Designing a nanobody against a bacterial HTH-like domain-containing protein

The nanobody covers a largely helical surface of its target, a bacterial HTH-like domain-containing protein. Hydrophobic side chains lie there among glutamates and lysines, with loops and both ends of the chain completing the site. All the structures and binding effects described here are computed rather than measured.

Target sequence: MTEKDLGKILKEMHDKAEEGFESTNILLFGIEFAQIILKQNYKSTNIVRASGLHPSYSIELRKGVKLSKFVRPI

Starting nanobody sequence: DVQLVESGGGLVQAGGSLRLSCAASGFTGDSYLMYWGRQAPGKGREWVSGIMPSSGATAYAKSVKGRFTISRDNAKNTLYLQMNNLKPEDTALYYCARLDFGPLFRRYWGQGTQVTVSS

The two are predicted to dock like this:
């Protein structure tokens, strides 16, 4: 799984978010894919760039990756 | 009331092939991710392959890329994992999962199907 693959998934998760949950789905993505991102030493900025989403979403993605140590989807 | 039931596991010799199936019920819409994961003895869970229902976009773990193919049959509500050129390192409990996007952010798990690859 590459940063380009992750960017495609991130874009779709954002675009399929229920209204008002777009940034929440970025956090969910970070939680779900944290193990891959950390193991491969991927950069949140590269993943967001590959998604075509606004660069500021890298902040939320990074927060999701950090949260993965404490929370999971129910 | 999503239900996921895996099948198609078994004992196979190295170099062999298996096709895993995940029969799903309660699927409508396209605001979710489906994926296969696996757990080998003494290891944590490993993400294997995923597919987005609406776009058909796929992704693979590096260890399986080129050997495994994920697909979905929307008419049968079934997710597949075609596993070719199997190796002893692929021995694991394989499970399918669905991650819903939205306010509930719920993940559904199947019970898993065992794949054992002998040398």
């Amino acid at each position: 799984m590459t940063e380009k693959d992750l960017g495609k998934i991130l874009k779709e998760m954002h675009d399929k978010a229920e209204e008002g949950f777009e940034s929440t789905n970025i956090l969910l993505f970070g939680i779900e894919f944290a193990q891959i991102i950390l193991k491969q030493n991927y950069k949140s900025t590269n993943i967001v760039r590959a998604s075509g989403l606004h660069p500021s979403y890298s902040i939320e993605l990074r927060k999701g990756v950090k949260l993965s140590k404490f929370v999971r989807p129910i | 009331d999503v239900q996921l039931v895996e099948s198609g596991g078994g004992l196979v010799q190295a170099g062999g092939s298996l096709r895993l199936s995940c029969a799903a019920s309660g699927f409508t819409g396209d605001s979710y991710l489906m994926y296969w994961g696996r757990q080998a003895p003494g290891k944590g869970r490993e993400w294997v392959s995923g597919i987005m229902p609406s776009s058909g976009a796929t992704a693979y773990a590096k260890s399986v890329k080129g050997r495994f193919t994920i697909s979905r049959d929307n008419a049968k509500n079934t997710l597949y994992l075609q596993m070719n050129n199997l190796k002893p390192e692929d021995t694991a409990l394989y499970y399918c999962a669905r991650l819903d996007f939205g306010p509930l952010f719920r993940r559904y798990w199947g019970q898993g199907t065992q794949v054992t690859v002998s040398s």

Each step mutates the best binder so far, called the template, and is compared with it.

Step 1. What does R107N in CDR3 do?

Result: Computed binding goes down. The binder's R107 forms a salt bridge with target E32, rests against target P73 and shares a backbone hydrogen bond with target I74. The variant cannot be placed reliably, but a short, neutral asparagine presumably cannot replace the charge pair.

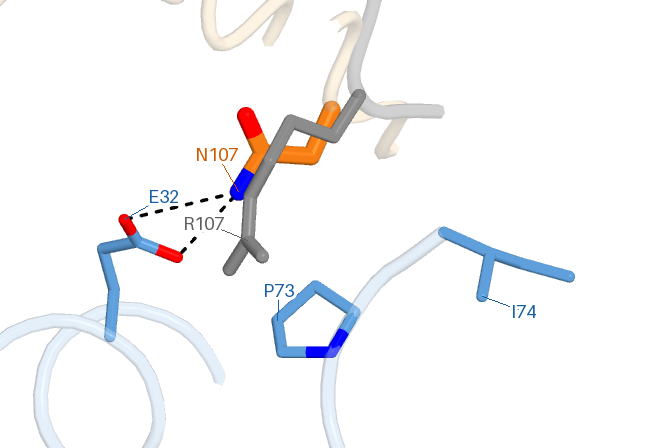
R107N is shown with the old side chain in gray, the new one in orange and target E32, P73 and I74 in blue. Here and below, any dashes link polar atoms that lie close in one sampled model; only those that persist from model to model count as bonds in the text.

Step 2. How does R107Q fare alongside S55M in CDR2?

Result: Predicted binding is reduced. Glutamine is longer than asparagine but still uncharged, and methionine lacks the hydroxyl that binder S55 offers to target E12. Either loss could matter, and there is no dependable model of the variant.

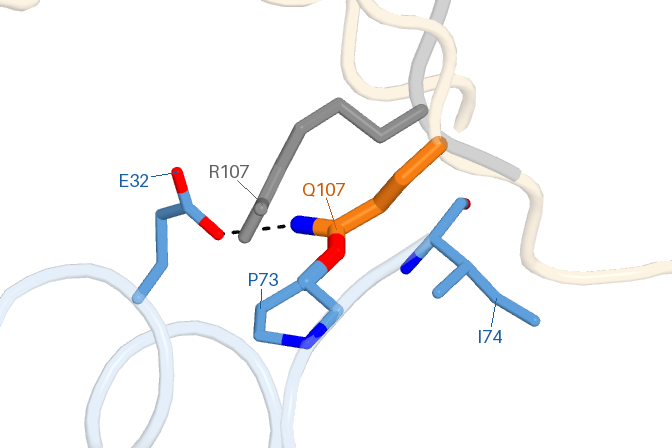
R107Q appears beside target E32, P73 and I74.

Step 3. What follows from S31A in CDR1, S54Y in CDR2 and F101R in CDR3?

Result: The trio is predicted to be deleterious. In the template, S31 grazes target K16, S54 hydrogen-bonds to target E12 and F101 lies against target M13. The new arrangement is uncertain, though a charged arginine seems a poor partner for methionine.

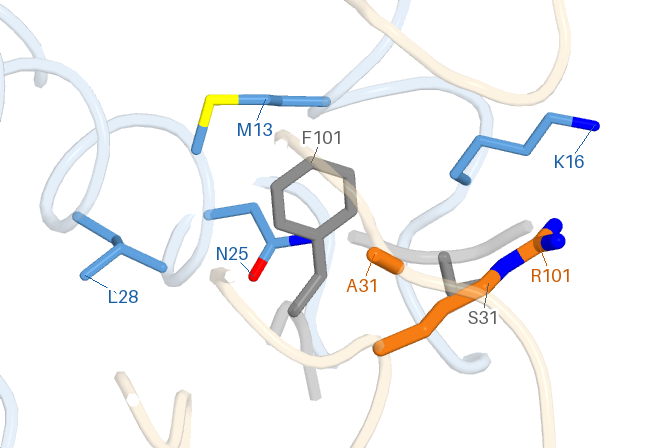
F101R and S31A are laid onto the earlier pose, with target M13, K16, N25 and L28.

Step 4. What happens with L33F in CDR1 plus M52L and P53A in CDR2?

Result: Computed binding goes up, and all three mutations enter the template. The binder's new F33 keeps leucine's contact with target F33 and also reaches target I9, so the larger ring may fill this hydrophobic patch better. Binder L52 lies against target E12 as methionine does, and position 53 makes no lasting contact before or after. The pose shifts, and binder S31 gains a hydrogen bond to target E12 while binder S55 loses one. No single mutation can take the credit.

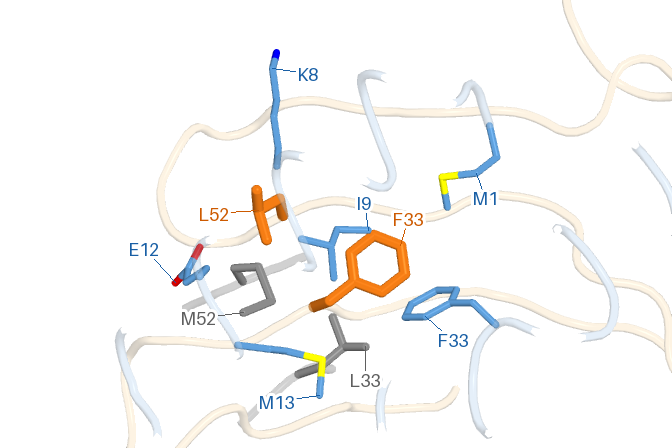
L33F and M52L are shown among target I9, E12, M13 and F33.

Step 5. How do G102Q and R107W, both in CDR3, affect the design?

Result: Predicted binding is greatly reduced. Binder G102 only brushes target K16, whereas binder R107 pairs with target E32 and hydrogen-bonds to the backbone of target P73. No trustworthy pose emerges. Tryptophan cannot form the salt bridge, and glutamine may restrict a loop that relies on glycine's flexibility.

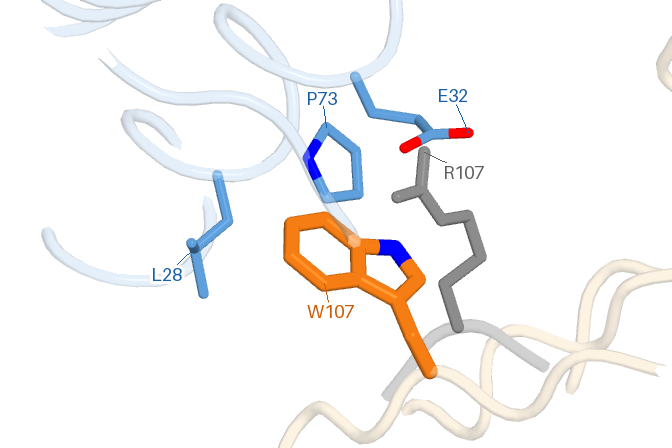
R107W is drawn with target L28, E32 and P73.

Step 6. What about S54K, G102Y and R107G?

Result: Computed binding falls steeply. The binder gives up the serine that hydrogen-bonds to target E12, the glycine near target K16 and the arginine paired with target E32. With the complex unresolved, the loss of these polar links is only a plausible cause.

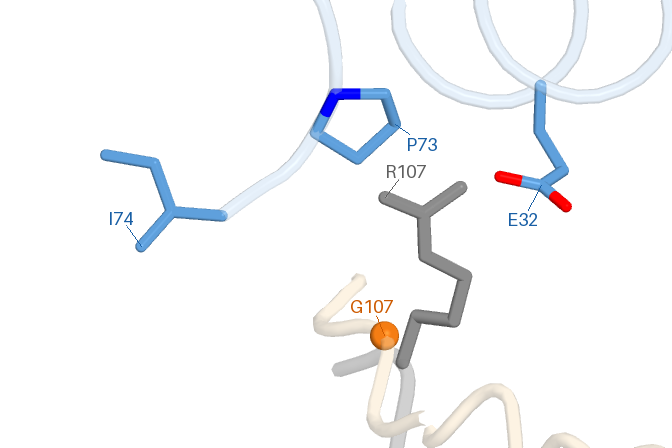
R107G is seen near target E32, P73 and I74.

Step 7. What is the effect of L52H in CDR2 with G102M and F105I in CDR3?

Result: The combination is predicted to be deleterious. Binder H52 trades leucine's packing against target E12 for a hydrogen bond and touches target I9, while binder M102 settles against target K16. Binder I105 keeps phenylalanine's contacts with target M13, L28 and E32 but misses P73. Hydrogen bonds from binder Y35 to target E32 and binder S54 to target E12 also disappear, and the losses apparently outweigh the gains.

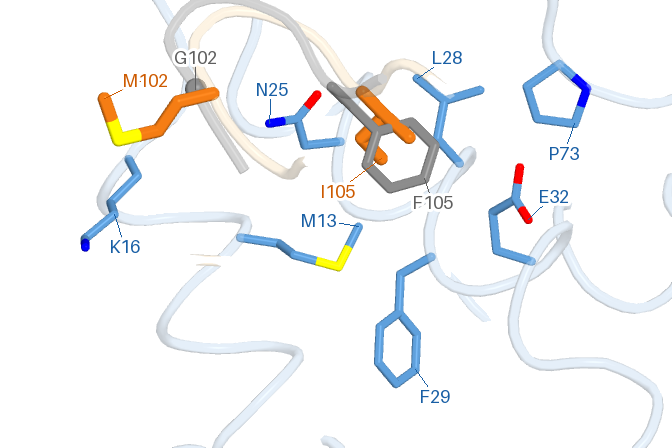
F105I and G102M appear with target M13, K16, L28, E32 and P73.

Step 8. How does the design respond to L99K, F101P and G102R in CDR3?

Result: Predicted binding is sharply reduced. In the template, L99 contacts target E32 and F33, and F101 spreads across target I9, E12, M13 and K16. The variant has no convincing pose. Stripping out hydrophobic packing and stiffening the loop probably cost more than added positive charge can repay.

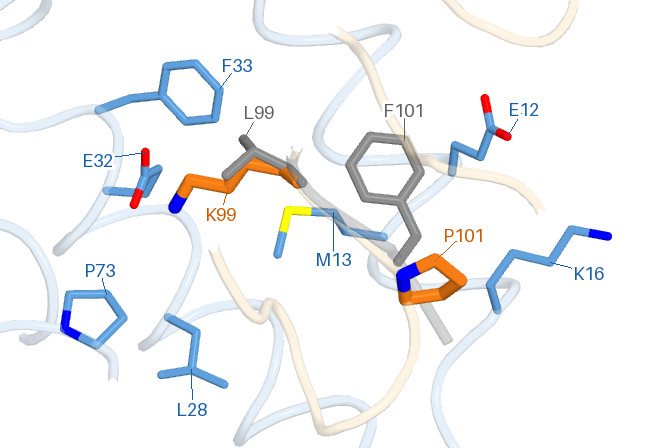
F101P and L99K are laid onto the earlier pose, with target E12, M13, K16, E32 and F33.

Step 9. What does L99T do by itself?

Result: It is predicted to be strongly deleterious. The smaller, more polar threonine may fail to replace leucine's packing against target E32 and F33 in this template, though its own contacts cannot be modelled with confidence.

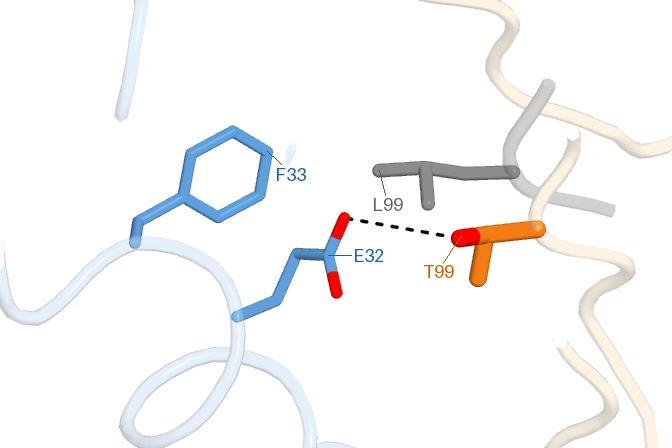
L99T is shown beside target E32 and F33.

Step 10. What comes of G29L in CDR1 and L104N in CDR3?

Result: Predicted binding is improved, and this variant becomes the template. Neither new residue touches the target steadily, and of the old pair only L104 skims target E18. The pose shifts, however. Binder L52 now reaches target K8 and I9, and the backbone of binder A53 hydrogen-bonds to target E12, while binder S31 and Y35 lose their hydrogen bonds to the target. The mutated residues' contacts do not explain the gain, which is probably indirect.

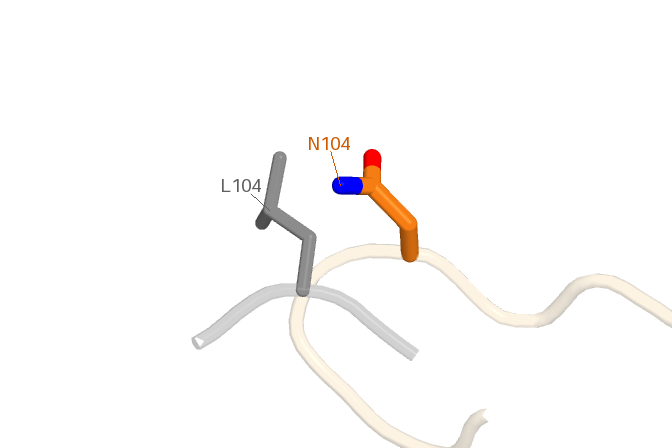
L104N is shown with the old binder laid onto the new pose and no target residue close enough to draw.

Step 11. How do A59I in CDR2 and F105L in CDR3 fare?

Result: Computed binding goes down markedly. Binder I59 keeps alanine's contact with target D5 and adds target I9. Binder L105 retains the backbone hydrogen bond to target I74 and packing with target L28, but loses the ring's reach to target I31, R72 and P73. As in step 7, shrinking F105 is a likely cost, though it is never tested alone.

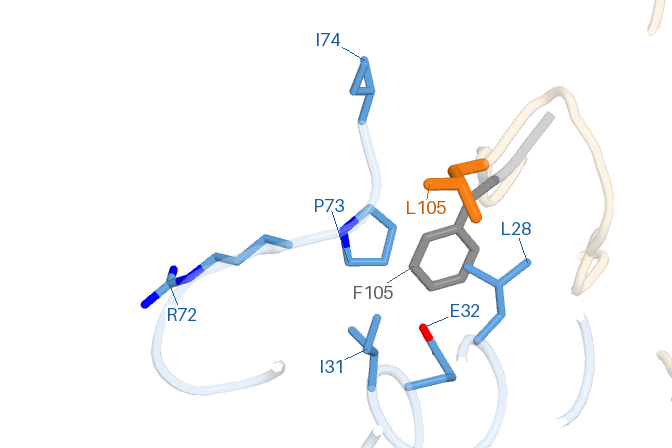
F105L is drawn among target L28, I31, R72, P73 and I74.

Step 12. What do S31G, S54K and F101Y do together?

Result: They are predicted to be highly deleterious. Binder position 31 still grazes target K16, and K54 preserves the binder's backbone hydrogen bond to target E12. The clearest change is at 101, where phenylalanine nestles among target M13, N25, L28 and F29. Tyrosine keeps only M13 of these, touching target K16 and hydrogen-bonding to target E12 instead. Its hydroxyl may draw the ring out of a mostly hydrophobic seat.

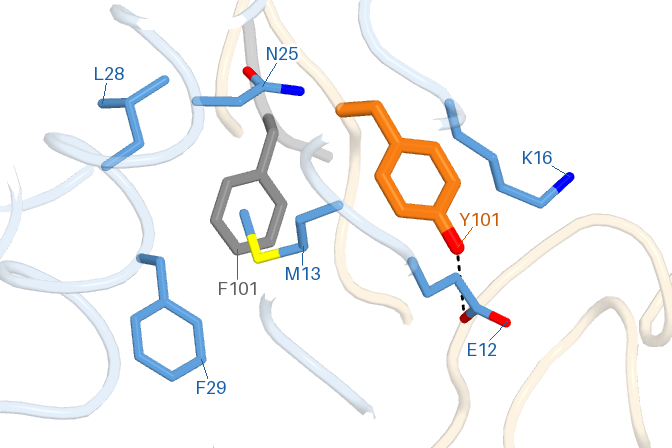
F101Y appears with target E12, M13, K16, N25, L28 and F29.

Step 13. What is the effect of A57S in CDR2?

Result: Predicted binding is essentially unchanged, and the template keeps alanine. Neither side chain has a stable contact with the target, which probably explains the tolerance.

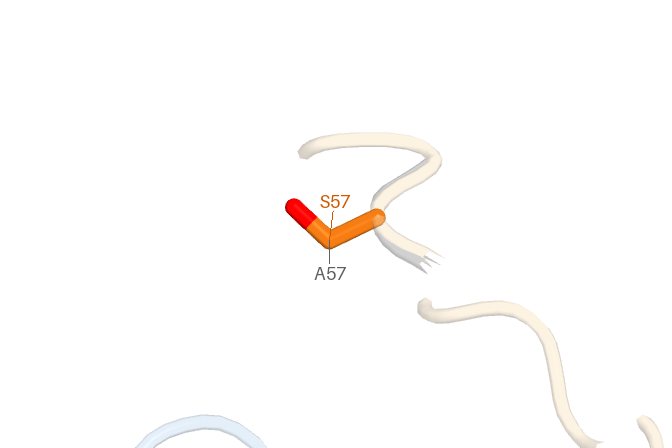
A57S is shown with no target residue near enough to draw.

Step 14. What follows from L52V in CDR2 with G102L and R106L in CDR3?

Result: Computed binding drops a long way. In the template, L52 touches target K8, I9 and E12, the G102 backbone hydrogen-bonds to target N25, and R106 leans on target I74. No reliable pose is found, but valine may fall short, and leucine at 102 may crowd the loop's approach.

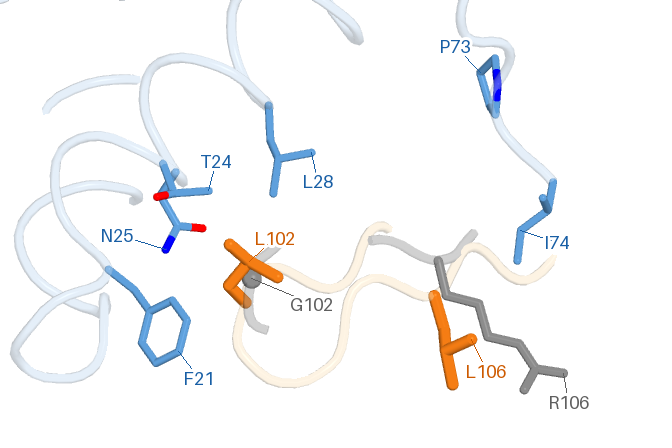
G102L and R106L are drawn with target F21, N25, L28, P73 and I74.

Step 15. What if S31G and F101Y are paired with S54G?

Result: Predicted binding is again much reduced. Binder G31 stays marginal, while binder G54 loses the backbone hydrogen bond to target E12. Binder Y101 once more leaves target L28 and F29 for E12 and K16. The repeat points toward tyrosine, although both variants also carry S31G and lose S54.

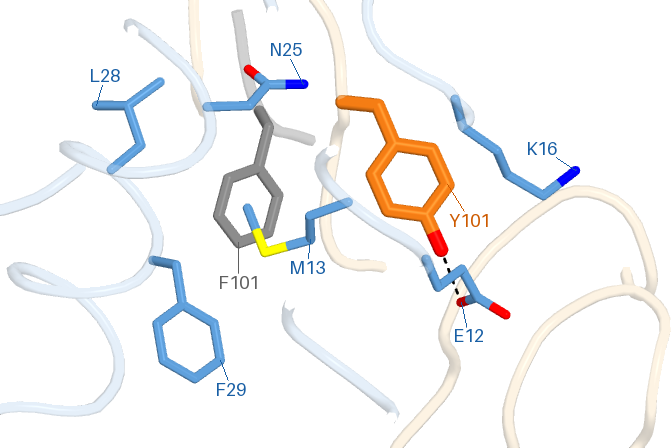
F101Y is seen among target E12, M13, K16, N25, L28 and F29.

Step 16. What does L99T do in the present template?

Result: Computed binding goes up greatly, and the mutation is kept. Leucine here touches target E32 and P73. Threonine gives up P73 but both packs against and hydrogen-bonds to E32. Binder Y35 regains its hydrogen bond to that glutamate, and binder F101 now touches it too. The template differs from that of step 9 only by G29L and L104N, so the shifted pose plausibly lets the hydroxyl meet the carboxylate.

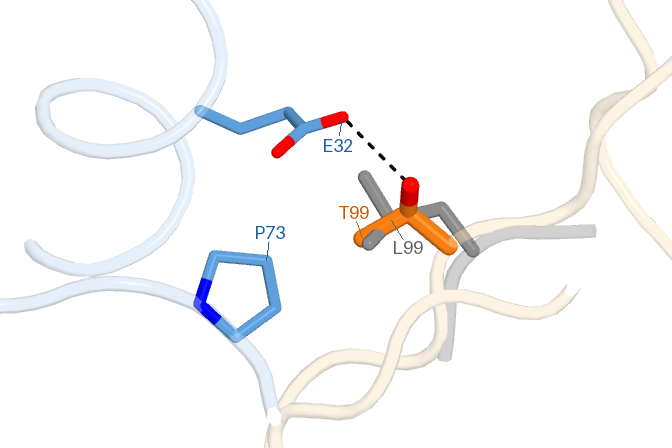
L99T is shown beside target E32 and P73.

The best design overall carries G29L, L33F, M52L, P53A, L99T and L104N. Its interface is modelled with confidence, and its predicted binding is greatly improved over the start.

Final nanobody sequence: DVQLVESGGGLVQAGGSLRLSCAASGFTLDSYFMYWGRQAPGKGREWVSGILASSGATAYAKSVKGRFTISRDNAKNTLYLQMNNLKPEDTALYYCARTDFGPNFRRYWGQGTQVTVSS

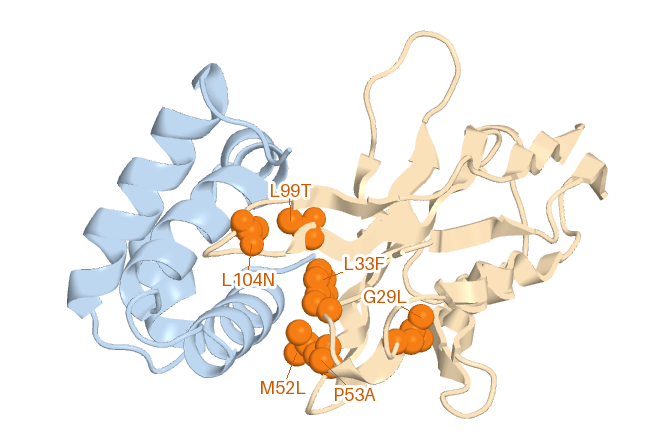
The whole final complex shows the target in pale blue and the binder in pale orange, with side chains that differ from the start as orange spheres.

The predictions favor a binder that supplies polar partners to the target's glutamates and packs closely around them. Target E32 takes a positive charge from binder R107 and hydroxyls from binder Y35 and T99, the threonine helping only with G29L and L104N present among the backgrounds tried. Target E12 takes backbone hydrogen bonds from binder A53 and S54. Hydrophobic side chains carry much of the rest: binder F33 and L52 near target I9, binder F101 among target M13, L28 and F29, and binder F105 between target L28 and the C-terminal tail.

The predictions argue against replacing binder R107 with a neutral residue. On the weaker evidence of combined mutations, they also disfavor replacing the binder's F101, shrinking F105 or adding a bulky side chain at G102.